Interviewer: The target is a DUF4397 domain-containing protein from Actinomycetota.

Target sequence: MTVHDPEDSPAPLPDGSYDVFVVNADDLPTAGGSTTALDLTIVSGEHRAETFALTAPVRLGEPTDLIGLPATLTIDAGAPSVRIDR

Starting minibinder: SLRRFRILSARIVEINGIEYLVVIQQNRITGKPRVAIFDIEKPKEDLIVLADDFKSDDFEIEGELFYVEPDKNGKPRLKRRKR

The two are predicted to dock like this:
């Protein structure tokens, strides 16, 4: 489940994999527990410095531990997902 | 249910061969801005609370001085001081 703020990016990202940094993280409570809201910034390629907002459906850890971590953002048939590179 | 910070701007700057990601954010509750700085090769985070008009005091990255000020549309922009 992802929410992209179109005011922060003028175009959707093409399918592919992107090297990103977690620049912010928040715990969001849900009926089934917590989800993790992330703000990611692309650090390589032609989309460098573009920011992408993503909400992961599971808790990924303490938000203060996630900020500053590298991650891989994958867009597959328009569906975003993230893997934190720990 | 809300992200605490809105990302206003992100920029990558290179200083002495080191790339830094500079992210200007705004607290959604208080409206106060802040700046986060990351060394792309290793995490480094410095936070600066900007003034209400999106102006900052000078801050230093690798011996170079930077500041934030709004452009004509009120959008915060990262600037480098001339030597």

Designer: Every structure and effect here comes from computational prediction rather than measurement.

Interviewer: What does R4→N + A10→L + F38→N do to the binder?

Designer: It is predicted to be very harmful. Originally, binder R4 forms a salt bridge with target D26, and binder F38 rests against target F21, V23, I67 and G68. The variant has no reliable placement, so blaming the loss of either is only inference.

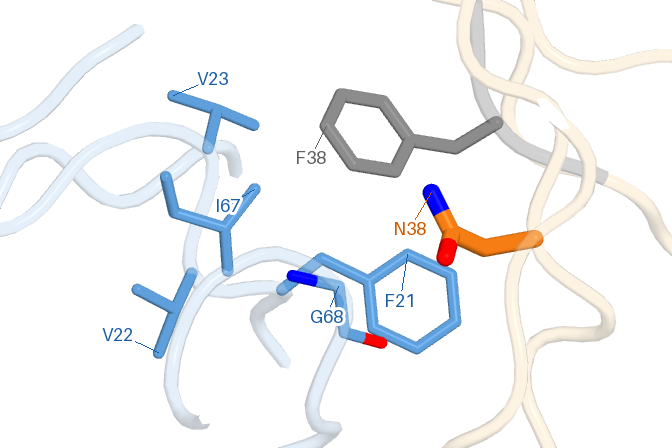
F38→N is shown with the old side chain gray, the new one orange, and target F21, V23, I67 and G68 blue. Dashes in these pictures mark polar contacts in a single prediction; the text goes by what most predictions agree on, which may be fewer bonds.

Interviewer: And I12→T + F38→H?

Designer: That is predicted to impair binding. Binder T12 gains a hydrogen bond to target R48 but leaves target V43, while the histidine keeps only target F21. Both probably cover nonpolar surface less well.

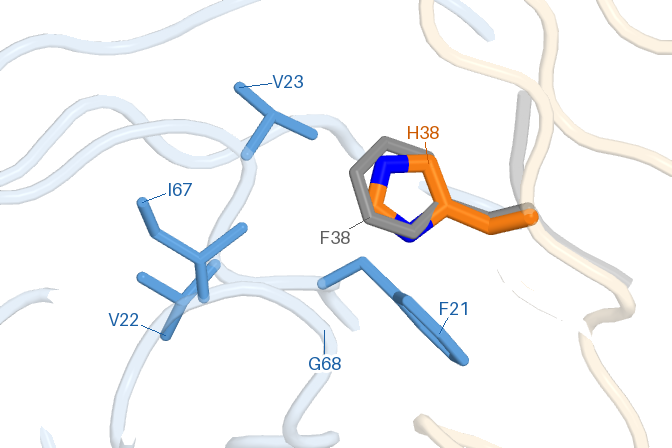
F38→H appears beside target F21, V23, I67 and G68.

Interviewer: What about V23→S + R83→Q?

Designer: The pair is predicted to be helpful and becomes the reference. The smaller serine still meets target V23, and binder position 83 has no stable partner either way. Binder K44 gains contact with target D65 as binder I40 leaves target V43, but no clear cause emerges.

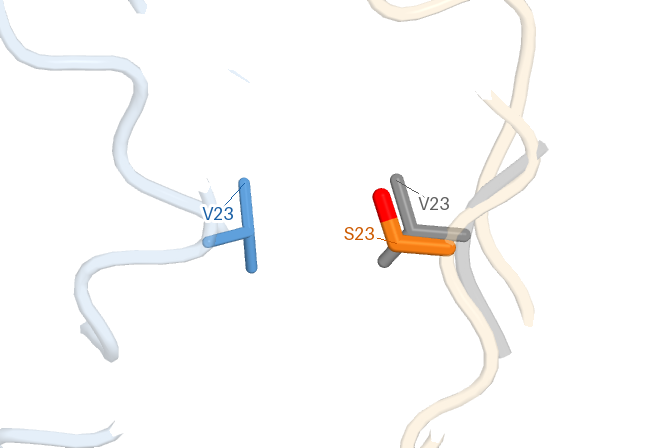
Binder V23→S is shown with the target's own V23.

Interviewer: How does R28→L + K44→R fare?

Designer: It is predicted to be harmful. Binder R28 loses its salt bridge to target D8. The binder's loop lysine, K44, hydrogen-bonds to the backbone of target T64, D65 and I67, at a helix end. Arginine reaches toward target D85 and R86 instead, perhaps fitting that site less well.

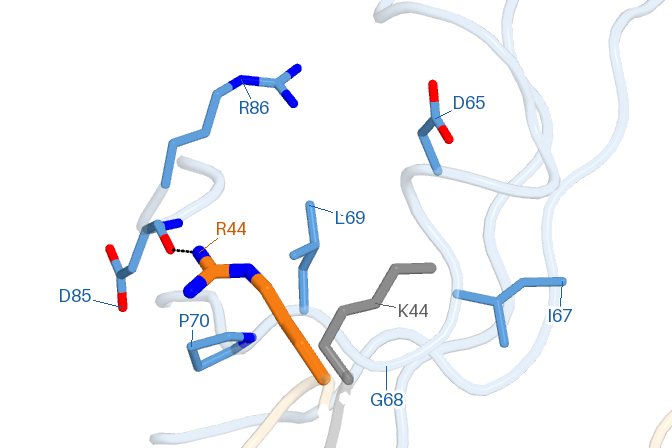
K44→R is drawn with target D65, I67, L69, D85 and R86.

Interviewer: And R4→K + A36→L + D53→K?

Designer: Together they are predicted to impair binding. Binder K4 keeps the backbone hydrogen bond to target D26 but drops the salt bridge, and the leucine only grazes target V23 and I67. Binder position 53 has no lasting contact to explain any effect.

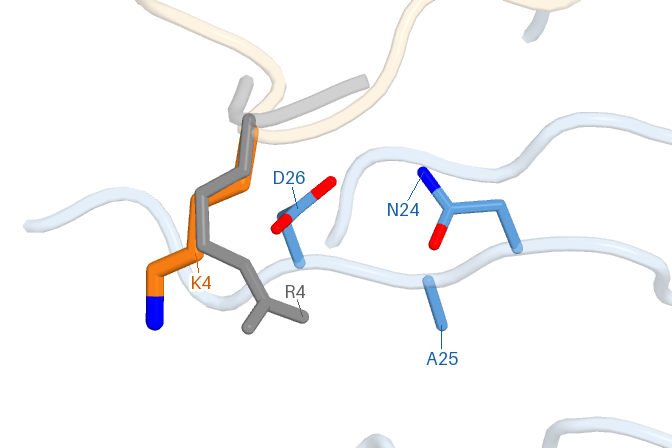
R4→K appears alongside target N24, A25 and D26.

Interviewer: What happens with I7→V + K44→R + L47→K?

Designer: This variant is predicted to be harmful. Binder position 7 loses target V23, binder 47 loses target I67, and the arginine lies against target L69 without the lysine's hydrogen bonds. Any of these could contribute.

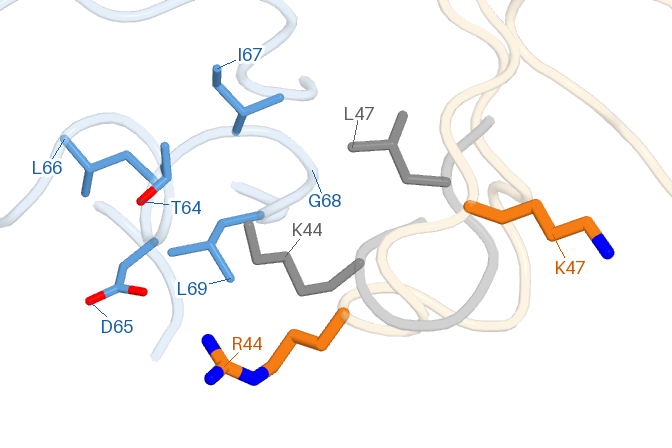
K44→R + L47→K is shown with target T64 through L69.

Interviewer: And S1→Y + L2→K, at the binder's tip?

Designer: They are predicted to impair binding. Both positions only brush the target around L28, before and after. Binder K44 loses its packing against target D65, but the local contacts explain little.

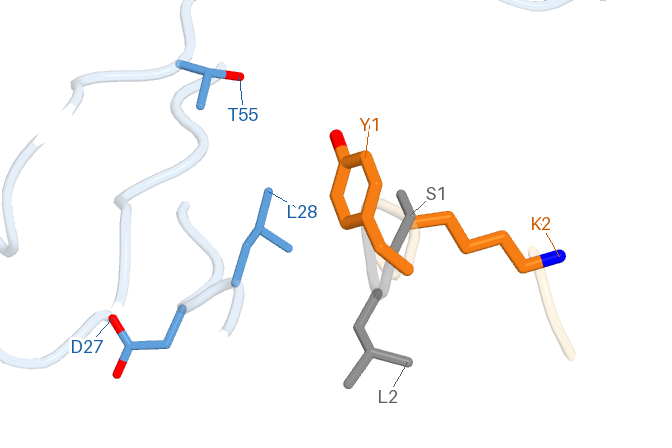
S1→Y + L2→K is drawn with target D27, L28 and T55.

Interviewer: What about R4→Q + F5→E + K44→N?

Designer: The set is predicted to be harmful. Glutamine gives up the salt bridge to target D26, and the short asparagine misses the target backbone around D65. All three make the binder more negative, plausibly a poor match for these aspartates.

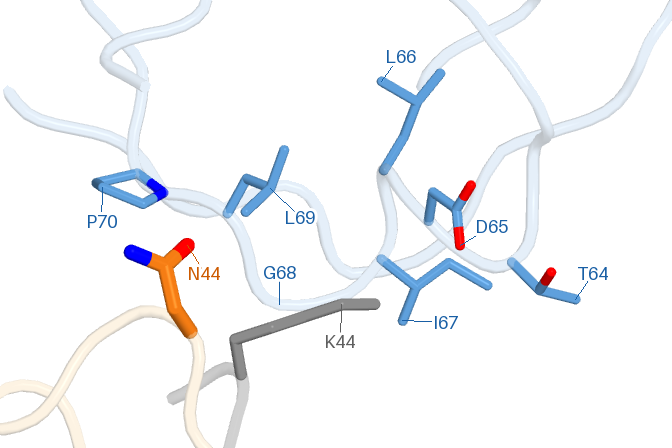
K44→N appears with target T64 through P70.

Interviewer: And R4→K + I7→V + A36→L?

Designer: This is predicted to improve binding, and all three join the reference. The salt bridge to target D26 goes, valine retains target D39 and T51, and leucine skims target V23 and I67. Binder F5 gains a backbone hydrogen bond to target N24, and binder I12 reaches target A49, suggesting a better-seated strand. Each change also occurs in a losing variant, so none earns the credit alone.

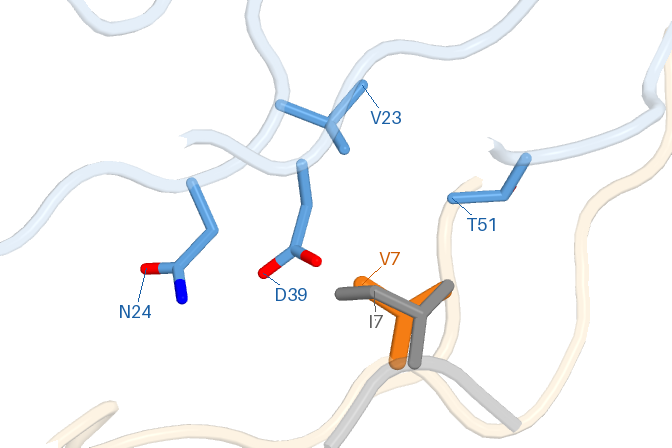
I7→V is shown among target V23, N24, D39 and T51.

Interviewer: How does A10→V + L21→V compare?

Designer: It is predicted to be very harmful. Binder V10 now meets target T41, but shortening binder L21 sacrifices close contact with target F21 and T41. Added bulk on one strand apparently cannot replace reach on the other.

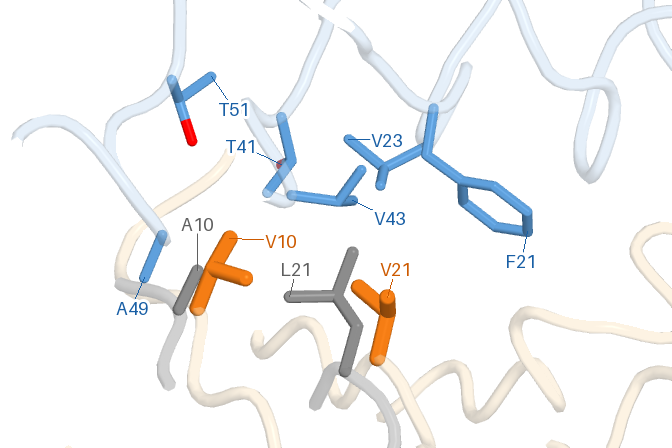
A10→V + L21→V is drawn with target F21, V23, T41 and V43.

Interviewer: And A10→E + R34→K + K44→L?

Designer: They are predicted to impair binding severely. Glutamate gains hydrogen bonds to target T41 and T51, but binder 34 loses its bond to target N24. Leucine stays against target G68 and L69, yet its side chain cannot donate the lysine's hydrogen bonds.

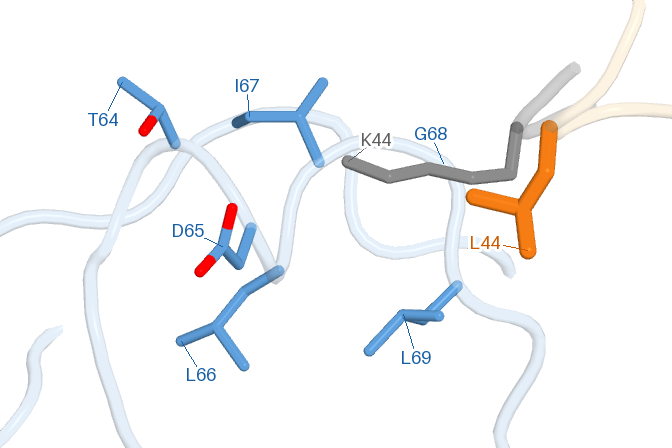
K44→L appears beside target T64 through L69.

Interviewer: What does Q25→Y + P43→H do?

Designer: It is predicted to be very harmful. In the reference, binder Q25 hydrogen-bonds to the backbone of target V23, and binder P43 rests on target F21. The larger rings may not fit, though no trustworthy pose is available to show it.

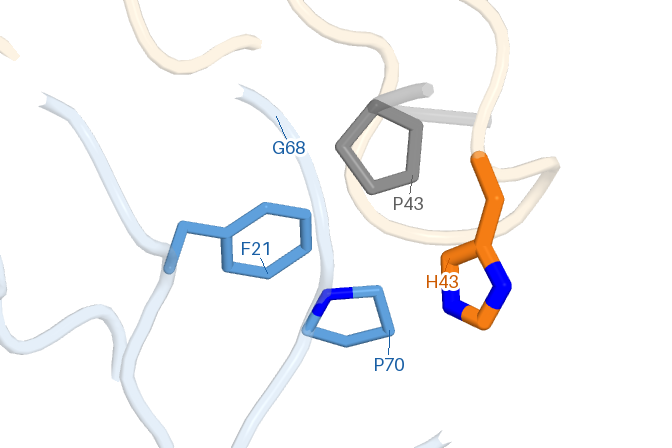
P43→H is shown with target F21, G68 and P70.

Interviewer: And F5→L + K44→R?

Designer: The pair is predicted to impair binding greatly. Arginine keeps only target L69, while binder residues 3 to 5 lose backbone hydrogen bonds with target N24, D26, L38 and L54. Two separate anchors seem to loosen.

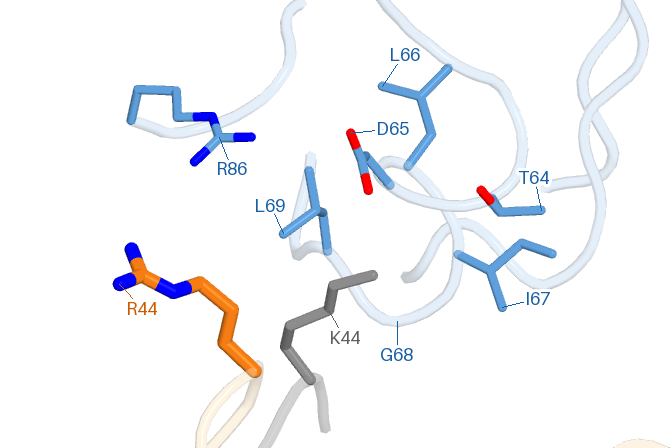
K44→R is drawn with target T64 through L69 and R86.

Interviewer: What about L2→E + R3→M + E19→T?

Designer: That is predicted to be harmless but no gain, so the reference stays. Binder position 2 remains peripheral, and binder 3 and 19 lose salt bridges to target D39 and R48, respectively. Methionine spreads across target N24 to D26 and A37 to D39, which may compensate.

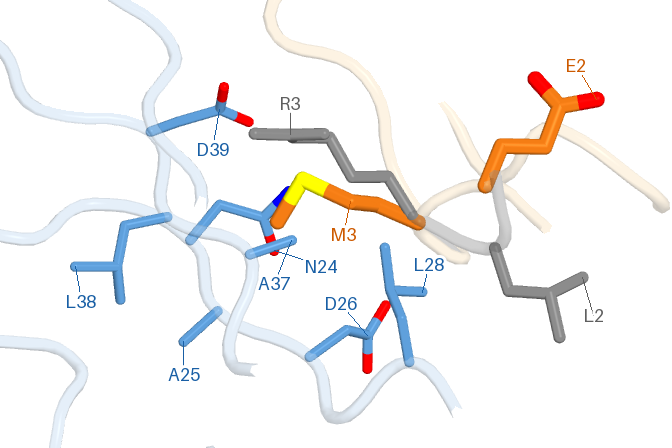
L2→E + R3→M appears with target N24, D26, L28, A37 and D39.

Interviewer: And F5→W + R11→F + K44→R?

Designer: This variant is predicted to be very harmful. Tryptophan preserves the backbone bond to target N24, and binder 11 stays marginal. Arginine bonds to target D65 and I67 but misses T64, while binder I12 and P43 lose target A49 and F21, respectively. These modest losses only partly explain the drop.

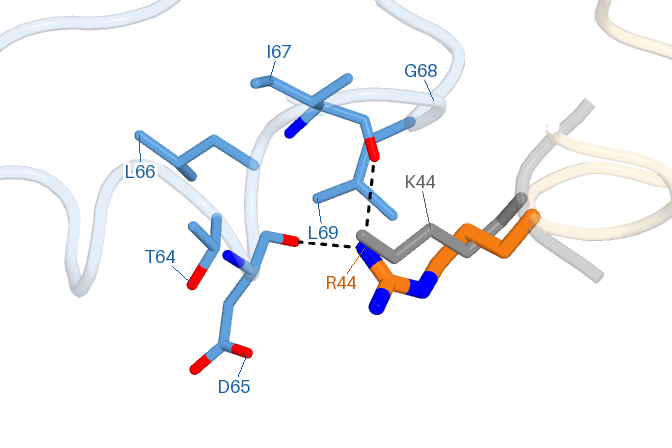
K44→R is shown alongside target T64 through L69.

Interviewer: How does Q25→F + I40→M + P43→F fare?

Designer: It is predicted to impair binding sharply. The new side chains find contacts including target V23, V43 and F21, but the binder shifts, and its positions 4, 5 and 25 lose their hydrogen bonds. The extra bulk may push the strands out of alignment.

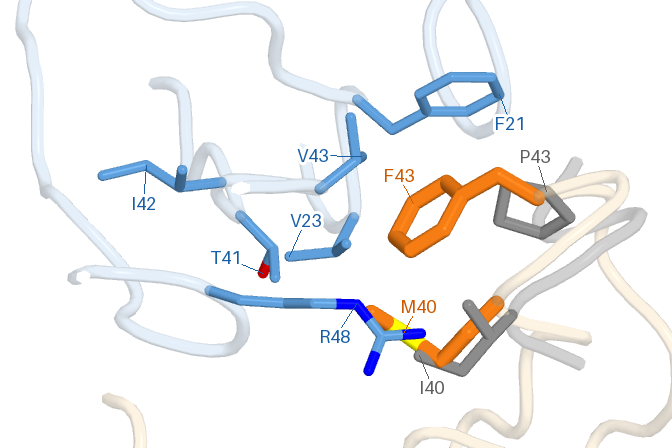
I40→M + P43→F appears near target F21 and V43, with the old binder overlaid on the new pose.

Interviewer: And R34→Y + P43→V?

Designer: They are predicted to be very harmful. Neither new residue holds on to the target, removing a hydrogen bond to its N24 and packing against its F21. Binder F5 and L21 also lose their links to those two residues, probably compounding the damage.

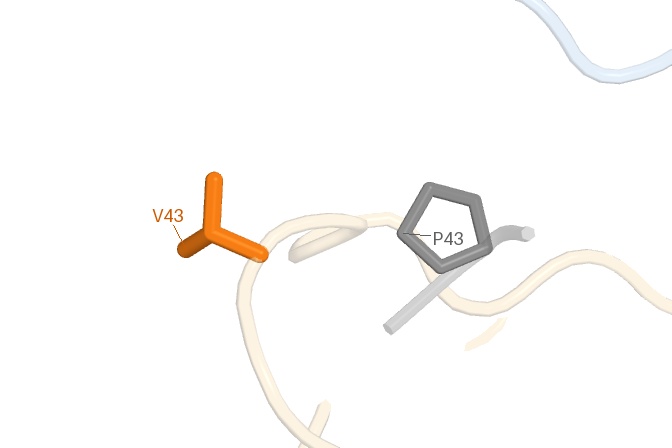
P43→V is shown with the old binder overlaid on the new pose and no target residue near enough to draw.

Interviewer: What about R3→I + F5→N + R11→H?

Designer: The combination is predicted to be harmful. Isoleucine touches the target broadly but loses the salt bridge to its D39 and the bonds to its L38 and L54 backbone. Asparagine keeps the backbone bond to target N24, and histidine meets target V3. Binder K44 also lets go of target D65, so the cost may lie there.

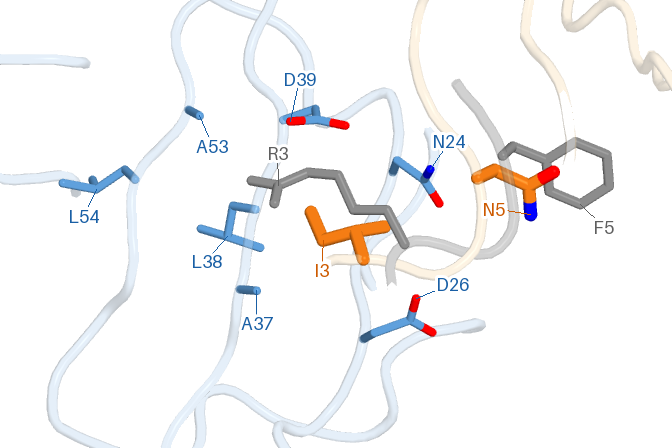
R3→I + F5→N is drawn with target N24, D26, L38, D39 and L54.

Interviewer: Which design is best overall?

Designer: The one carrying R4→K + I7→V + V23→S + A36→L + R83→Q. Together these are predicted to improve binding greatly over the start, with a confidently modelled interface.

Final sequence: SLRKFRVLSARIVEINGIEYLVSIQQNRITGKPRVLIFDIEKPKEDLIVLADDFKSDDFEIEGELFYVEPDKNGKPRLKRRKQ

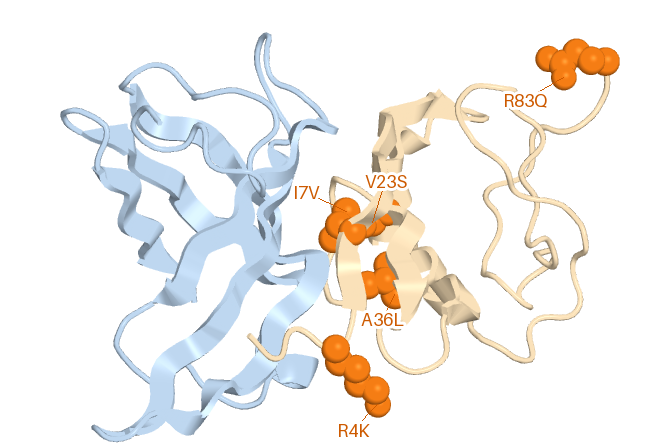
The whole complex shows the target in pale blue and the binder in pale orange, with side chains that differ from the start as orange spheres.

Interviewer: What does this target want from a binder?

Designer: The predictions favor a nonpolar centre held by hydrogen bonds. Binder F38, L21, I40 and P43 supply aromatic and aliphatic cover around target F21, and binder I12 covers target V43. Small side chains suffice at binder 7 and 23.

Around that centre, they favor lysine at binder 44 for the target backbone at T64, D65 and I67, glutamine at 25 for the backbone of target V23, and arginine at 34 for target N24. Binder 4 and 5 bond through their backbones to target D26 and N24. Binder 3 suits arginine, though methionine appears tolerated, and the salt bridges from binder 3, 4 and 19 seem dispensable in some combinations.

Because the changes come in groups, these preferences are inferences. The predictions argue against replacing binder K44, making 38 polar, shortening 21, or crowding 25 and 43, even when doing so adds contacts.